# Mutations in a minibinder designed against an Actinoplanes NUDIX hydrolase

Target, the NUDIX hydrolase: MVSRRAGRVLLVDLAGRALLLHGGDPARPGMHWWFTPGGGLEAGESPTQAAARELFEETGLRVDPAELSASIRHEQAEFSYNGRAYVQTQDFFLFRVADWQVDTAGMDAEEQLTITEHRWWSAAEIEASDELIYPADLAALLRSQEP

Starting design, a 75-residue minibinder: MKEKVKKQLEKIKEKNPELIEEYAKNPFKPIDFFFEELIKNGFSFTIEENEIVYEEIIKFFKKELRELKKKKKKQ

Predicted structure:
Amino acid sequence: MVSRRAGRVLLVDLAGRALLLHGGDPARPGMHWWFTPGGGLEAGESPTQAAARELFEETGLRVDPAELSASIRHEQAEFSYNGRAYVQTQDFFLFRVADWQVDTAGMDAEEQLTITEHRWWSAAEIEASDELIYPADLAALLRSQEP
Amino acid sequence: MKEKVKKQLEKIKEKNPELIEEYAKNPFKPIDFFFEELIKNGFSFTIEENEIVYEEIIKFFKKELRELKKKKKKQ
Repeated sequence: MVSRRAGRVLLVDLAGRALLLHGGDPARPGMHWWFTPGGGLEAGESPTQAAARELFEETGLRVDPAELSASIRHEQAEFSYNGRAYVQTQDFFLFRVADWQVDTAGMDAEEQLTITEHRWWSAAEIEASDELIYPADLAALLRSQEP
Repeated sequence: MKEKVKKQLEKIKEKNPELIEEYAKNPFKPIDFFFEELIKNGFSFTIEENEIVYEEIIKFFKKELRELKKKKKKQ
């Protein structure tokens, strides 16, 4: 079991939709799910620094860590990836954009192989979907951030 | 192939009913367990078929969780 800390961004457009990435796990060929931009902390990073860095790598959007909200959700998640088991403590931060054209050029080689799509989802679409979307209560989280 | 998979998923659920609620908290382990149980019961899939099977497992869990919520609401 590997302990990891992560920062994630609930990136919300003017229509109230969240940007999600679609990816899989090399150890589970064919299994895919939707998730928020974000990832693990590097040495010396705060959660907002990790969230901002991952957001840029995954979407091309540059955000100063100070522009991210206070944590809107703090949780511990258990999962496996590429055959390793993790306990991840993570924080979600809100950032709003008018519109943004996702640019995936900053993804590393592993991400480009495993992250296959991106899409803006409304809370209603998340609730109606039969797809796996993480976290499981993302629609409720998104609704809680409506102005 | 979908019909045979669906029948086996029902059998796996009958032996492991607690996984329906566990799915709501953390979906990955229950999904993996169901996929592995299919393999143990003689199913074999191509990489492309894996995607369809995972989709069927996820649909199955979502349906079962809705049914469980309906039972709790009535009680």

The site on the target comprises the loop from Arg28 to His32, strand residues including Trp33 and Glu78, and a largely loop-like stretch from Ile126 to Ala136. The binder approaches it mainly with helices 3 and 4. All structures and outcomes here come from computational prediction and may not reflect real binding. Each mutant is compared with the baseline, the best design up to that point.

## Helix 3 and the loop before it

The predicted verdict on D32S is reduced binding. In helix 3, binder Asp32 lies against target Arg28 and forms a salt bridge with it. Serine is short and uncharged, and the mutant has no reliable placement on the target, plausibly because that charge pair is gone.

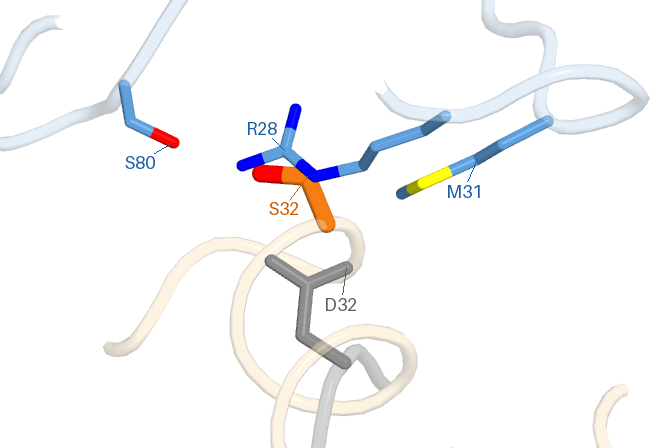
D32S overlaid on the baseline pose near target Arg28, Met31 and Ser80, with the old side chain gray, the new one orange and target residues blue. Only one of the repeated predictions is pictured each time, with dashes for its possible hydrogen bonds; the discussion ignores those that don't recur across predictions.

The computed affinity of D32E is lower than the baseline's. Glutamate keeps the negative charge, yet the binding mode becomes uncertain. Together with the serine result, this suggests that pairing with target Arg28 depends on aspartate's length as well as its charge.

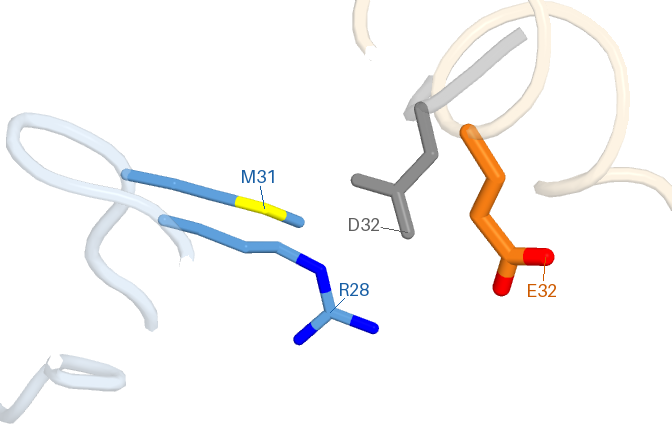
D32E overlaid on the baseline pose beside target Arg28 and Met31.

P27Q is predicted to be a worse binder than the baseline. Binder Pro27, at the start of helix 3, rests on target Leu132. With flexible, polar glutamine there, no dependable complex emerges, perhaps because a compact nonpolar contact is lost.

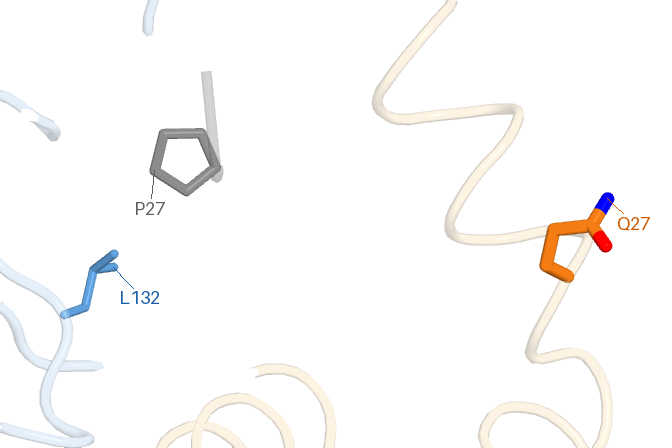
P27Q superimposed on the baseline pose next to target Leu132.

N26P is likely detrimental to binding in the model. Binder Asn26, in the loop before helix 3, hydrogen-bonds to the backbone of target Glu78. Proline cannot donate a hydrogen bond and restricts the loop's shape, and either effect could explain the mutant's ill-defined position.

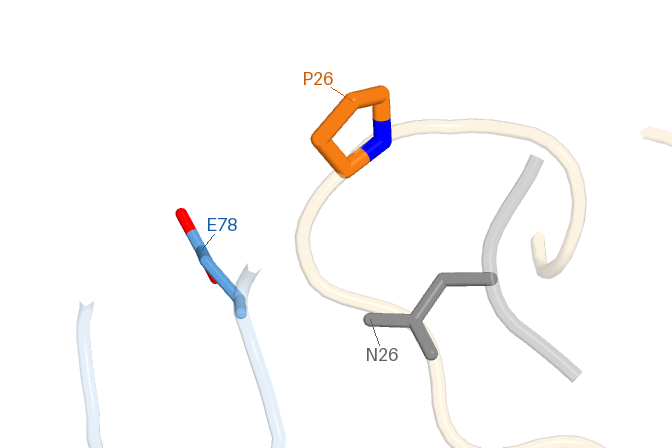
N26P superimposed on the baseline pose next to target Glu78.

## Contacts around target Met31, Glu78 and Leu132

Y54E is expected to weaken binding. Binder Tyr54, in helix 4, lays its ring over target Gly30 and Met31. Glutamate puts a charge where that broad surface was, probably a poor match for glycine and methionine, and the docking is unresolved.

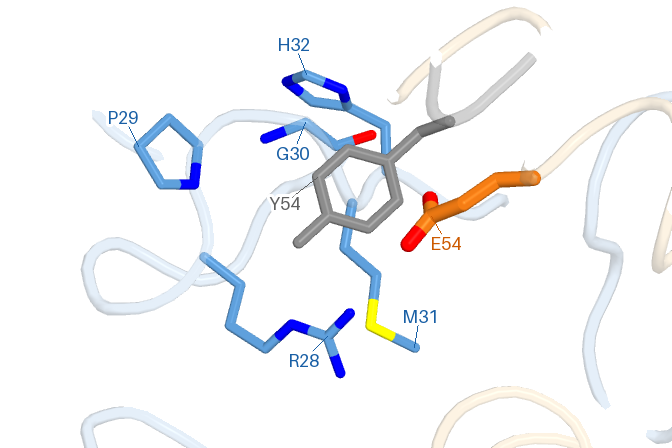
Y54E with target residues Arg28 through His32.

For F28V, the computed verdict is reduced binding. Binder Phe28, in helix 3, nestles among target Met31, Trp33 and Phe79. Valine is also hydrophobic, but the mutant finds no convincing fit, so this cluster appears to need a larger side chain.

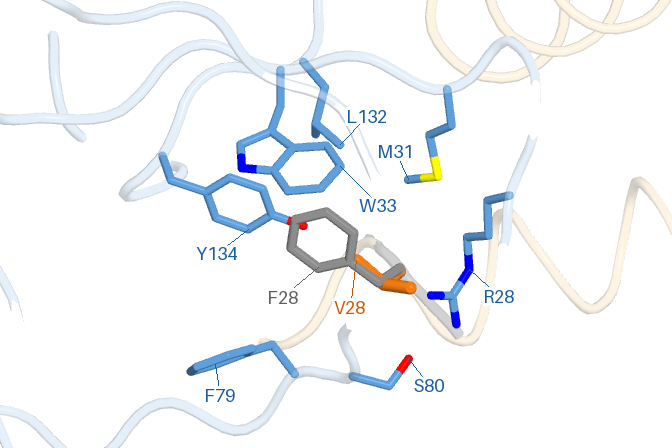
F28V among target residues including Met31, Trp33, Phe79 and Leu132.

The predicted affinity of P27L falls below the baseline's. Leucine could in principle preserve the nonpolar contact with target Leu132, but the complex is again uncertain. Since glutamine also scores against the design here, proline's compact shape or its constraint on the helix start may matter more than hydrophobicity.

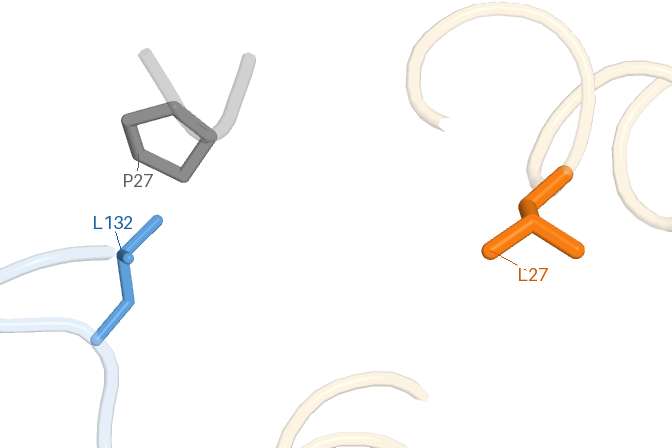
P27L placed on the baseline pose beside target Leu132.

N26R is modelled as a poorer binder than the baseline. Arginine can donate hydrogen bonds and might seem suited to a target glutamate, but the existing bond is to the backbone of Glu78. As with proline, no trustworthy arrangement results, suggesting that this spot needs asparagine's short polar reach.

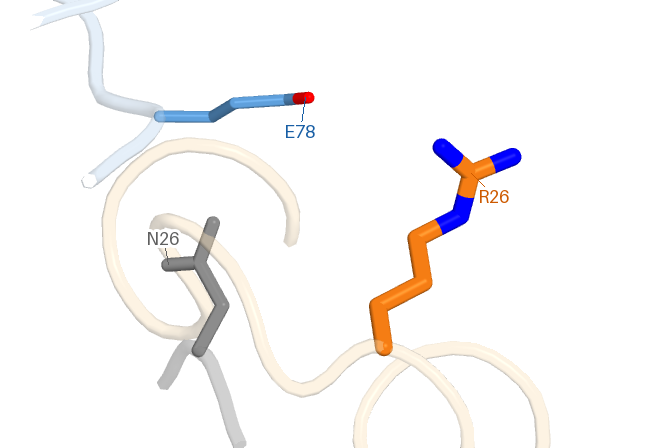
N26R placed on the baseline pose beside target Glu78.

## Helix 4 and the two target loops

P30K+N50Q is likely to harm binding, according to the prediction. Binder Pro30, in helix 3, has no persistent target contact, while Asn50, in helix 4, hydrogen-bonds to the backbone of target Pro29. The mutant's orientation is unclear. Lysine may alter helix 3, or the longer glutamine may misplace the bond, and the two effects cannot be separated.

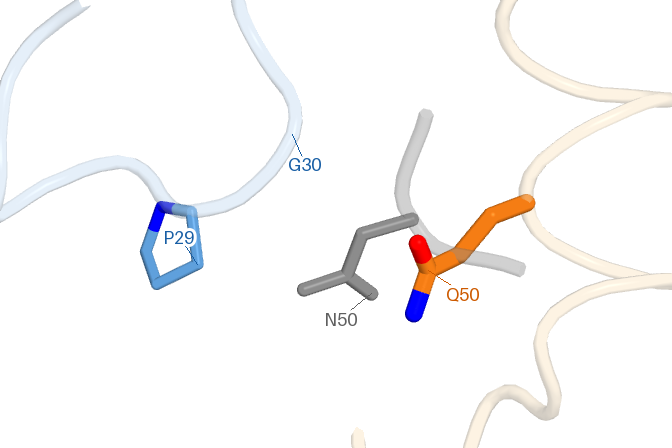
N50Q, from P30K+N50Q, overlaid on the baseline pose near target Pro29 and Gly30.

A24I+I58K weakens predicted binding. Binder Ala24, in helix 2, only grazes target Ala136, whereas Ile58, in helix 4, sits against target Leu132. The mutant does not dock convincingly. Crowding by the new isoleucine and a lysine charge beside a nonpolar partner are both possible causes.

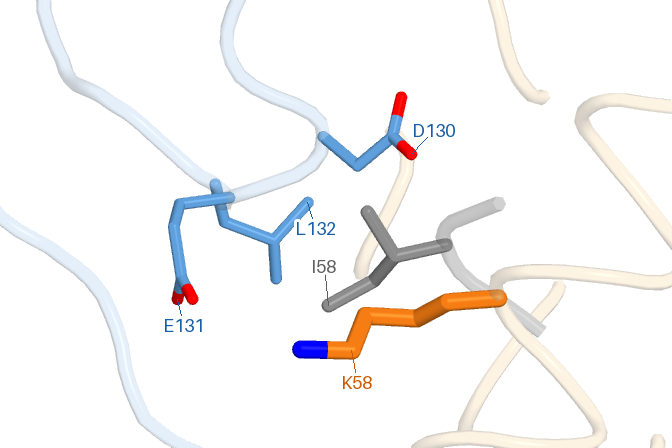
I58K, from A24I+I58K, with target Asp130, Glu131 and Leu132.

The modelled verdict on Y54N is reduced binding. Asparagine is neutral, yet like glutamate it leaves the binder's position in doubt. The shared problem is probably the loss of the ring covering target Gly30 and Met31, rather than charge alone.

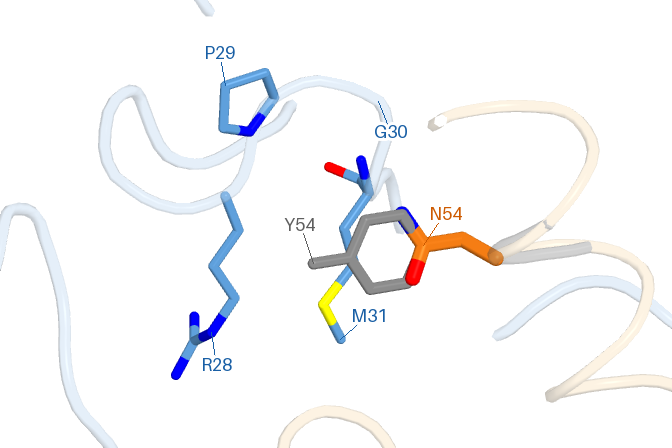
Y54N overlaid on the baseline pose along target Arg28 to Met31.

The computed affinity of Q8E+Y54W is higher than the baseline's, and both mutations are carried forward. Binder position 8, in helix 1, makes no lasting target contact as either residue. Trp54 keeps tyrosine's contacts with target Gly30 and Met31, extends onto Arg28 and hydrogen-bonds to the backbone of Pro29. Binder Asp32 no longer packs against Arg28, although their salt bridge survives. The larger ring and its NH donor offer a plausible explanation, but Y54W is not tested alone.

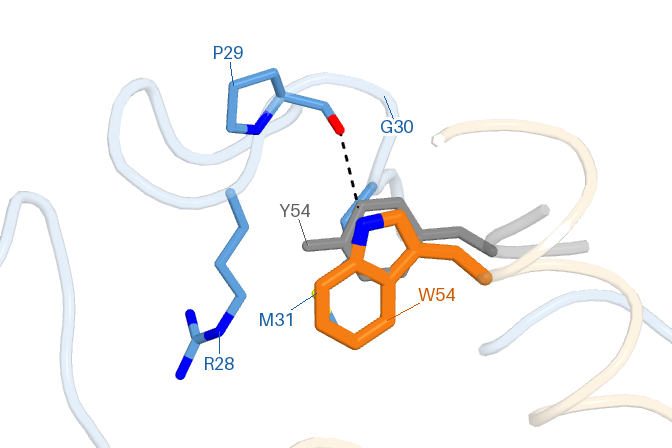
Y54W, from Q8E+Y54W, with target Arg28, Pro29, Gly30 and Met31.

E51W+K62R is predicted to bind less well than the new baseline. Both positions lie in helix 4. Trp51 retains glutamate's contact with target Gly30 and adds His32. Arg62 keeps lysine's hydrogen bonds to the target backbone at Ser129 and Glu131 and its contact with Asp130, while adding a backbone bond at Ile126 and packing against Glu131. Binder Tyr23, Phe28 and Ile58 also gain contacts, with target Leu132, Phe79 and Glu131 respectively. These additions do not explain the decline, and neither mutation can be singled out.

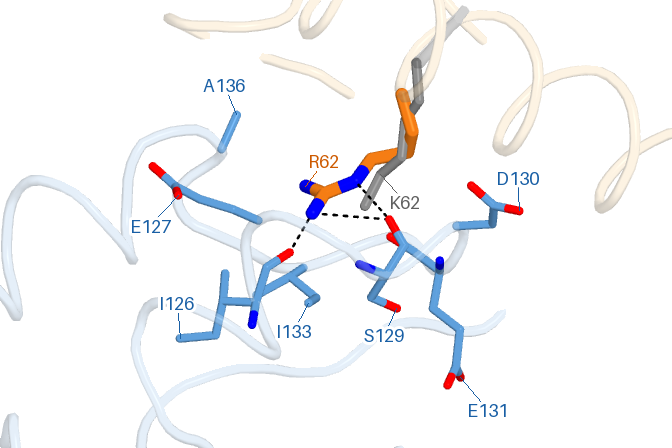
K62R, from E51W+K62R, with target residues including Ile126, Ser129, Asp130 and Glu131.

## The hydrophobic patch and positions outside the contact surface

F28S is likely detrimental to modelled binding. In the current baseline, binder Phe28 touches target Met31, Trp33, Leu132 and Tyr134. Serine gives up all of these and meets only Phe79, while binder Pro27 picks up target Ala136. As with valine, a smaller side chain seems unable to span the patch.

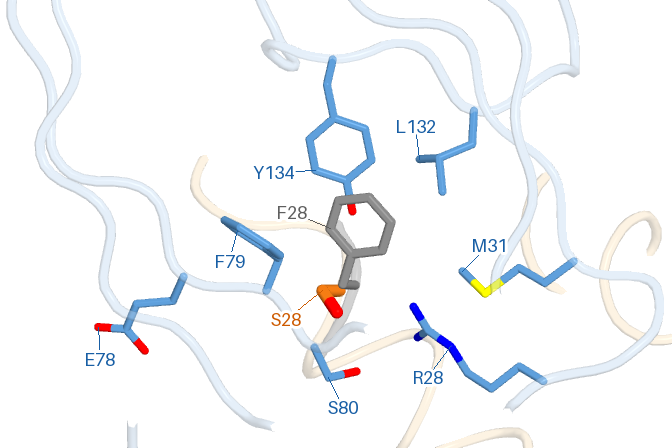
F28S among target residues including Met31, Phe79, Leu132 and Tyr134.

I39K is expected to strengthen binding, and it joins the baseline. Neither isoleucine nor lysine at this helix 3 position consistently touches the target, but binder Tyr23 now reaches target Leu132. The benefit is presumably indirect, perhaps through the binder's own packing or surface charge.

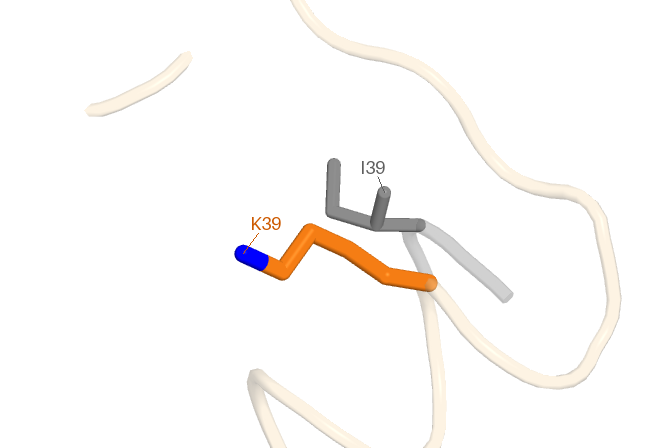
I39K, with no target residue close enough to be drawn.

The predicted verdict on F61L is greatly improved binding, and the mutation is kept. This helix 4 position has no regular target contact before or after. Binder Ile31 gains a contact with target Leu132 as binder Tyr23 loses its own, and a salt bridge between binder Lys29 and target Glu78 disappears. The smaller leucine may let helices 3 and 4 settle differently, though the contacts alone do not account for so large a gain.

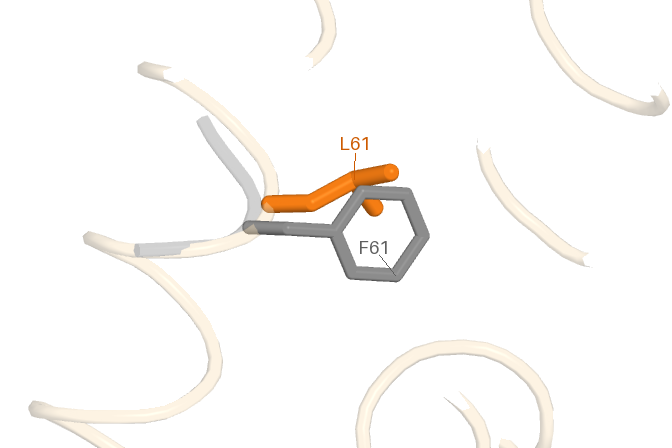
F61L, with no target residue near enough to appear.

## The complete interface

The best design carries Q8E+I39K+Y54W+F61L. Its predicted binding is far better than the starting design's, and its interface is modelled with confidence.

Final sequence: MKEKVKKELEKIKEKNPELIEEYAKNPFKPIDFFFEELKKNGFSFTIEENEIVWEEIIKFLKKELRELKKKKKKQ

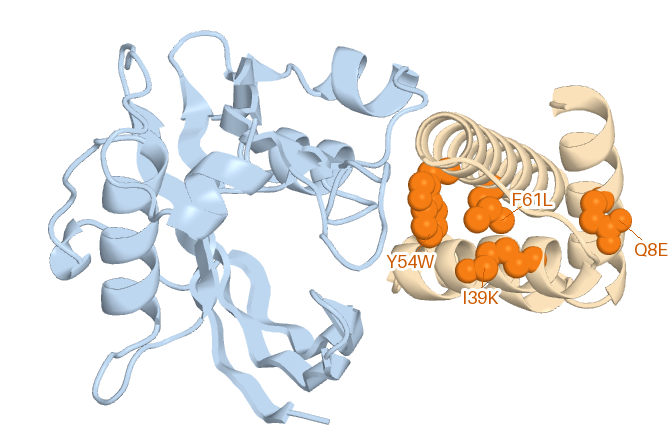
The whole final complex, with the target pale blue, the binder pale orange and side chains that differ from the start as orange spheres.

The predictions favor a binder that covers the target's nonpolar patch with Phe28, which spans Met31, Trp33, Leu132 and Tyr134. Binder Pro27, Ile31 and Ile58 add nonpolar contacts around target Leu132. Binder position 54 calls for a large aromatic ring over the target's Arg28–Met31 loop, with tryptophan present in the best design.

Around this core, the favored polar residues are short ones: binder Asn26 for the backbone of target Glu78, and binder Asp32 for target Arg28. Along helix 4, Glu51 meets target Gly30, Lys62 bonds to the target backbone at Ser129 and Glu131, and Lys59 and Arg66 engage target Asp130, the arginine through a salt bridge.

The predictions disfavor smaller side chains at binder position 28, nonaromatic polar ones at 54, and the replacements tried for Asn26, Pro27 and Asp32, even the conservative glutamate. Additional contacts do not guarantee better computed binding, while positions that make none, such as Lys39 and especially Leu61, can improve it.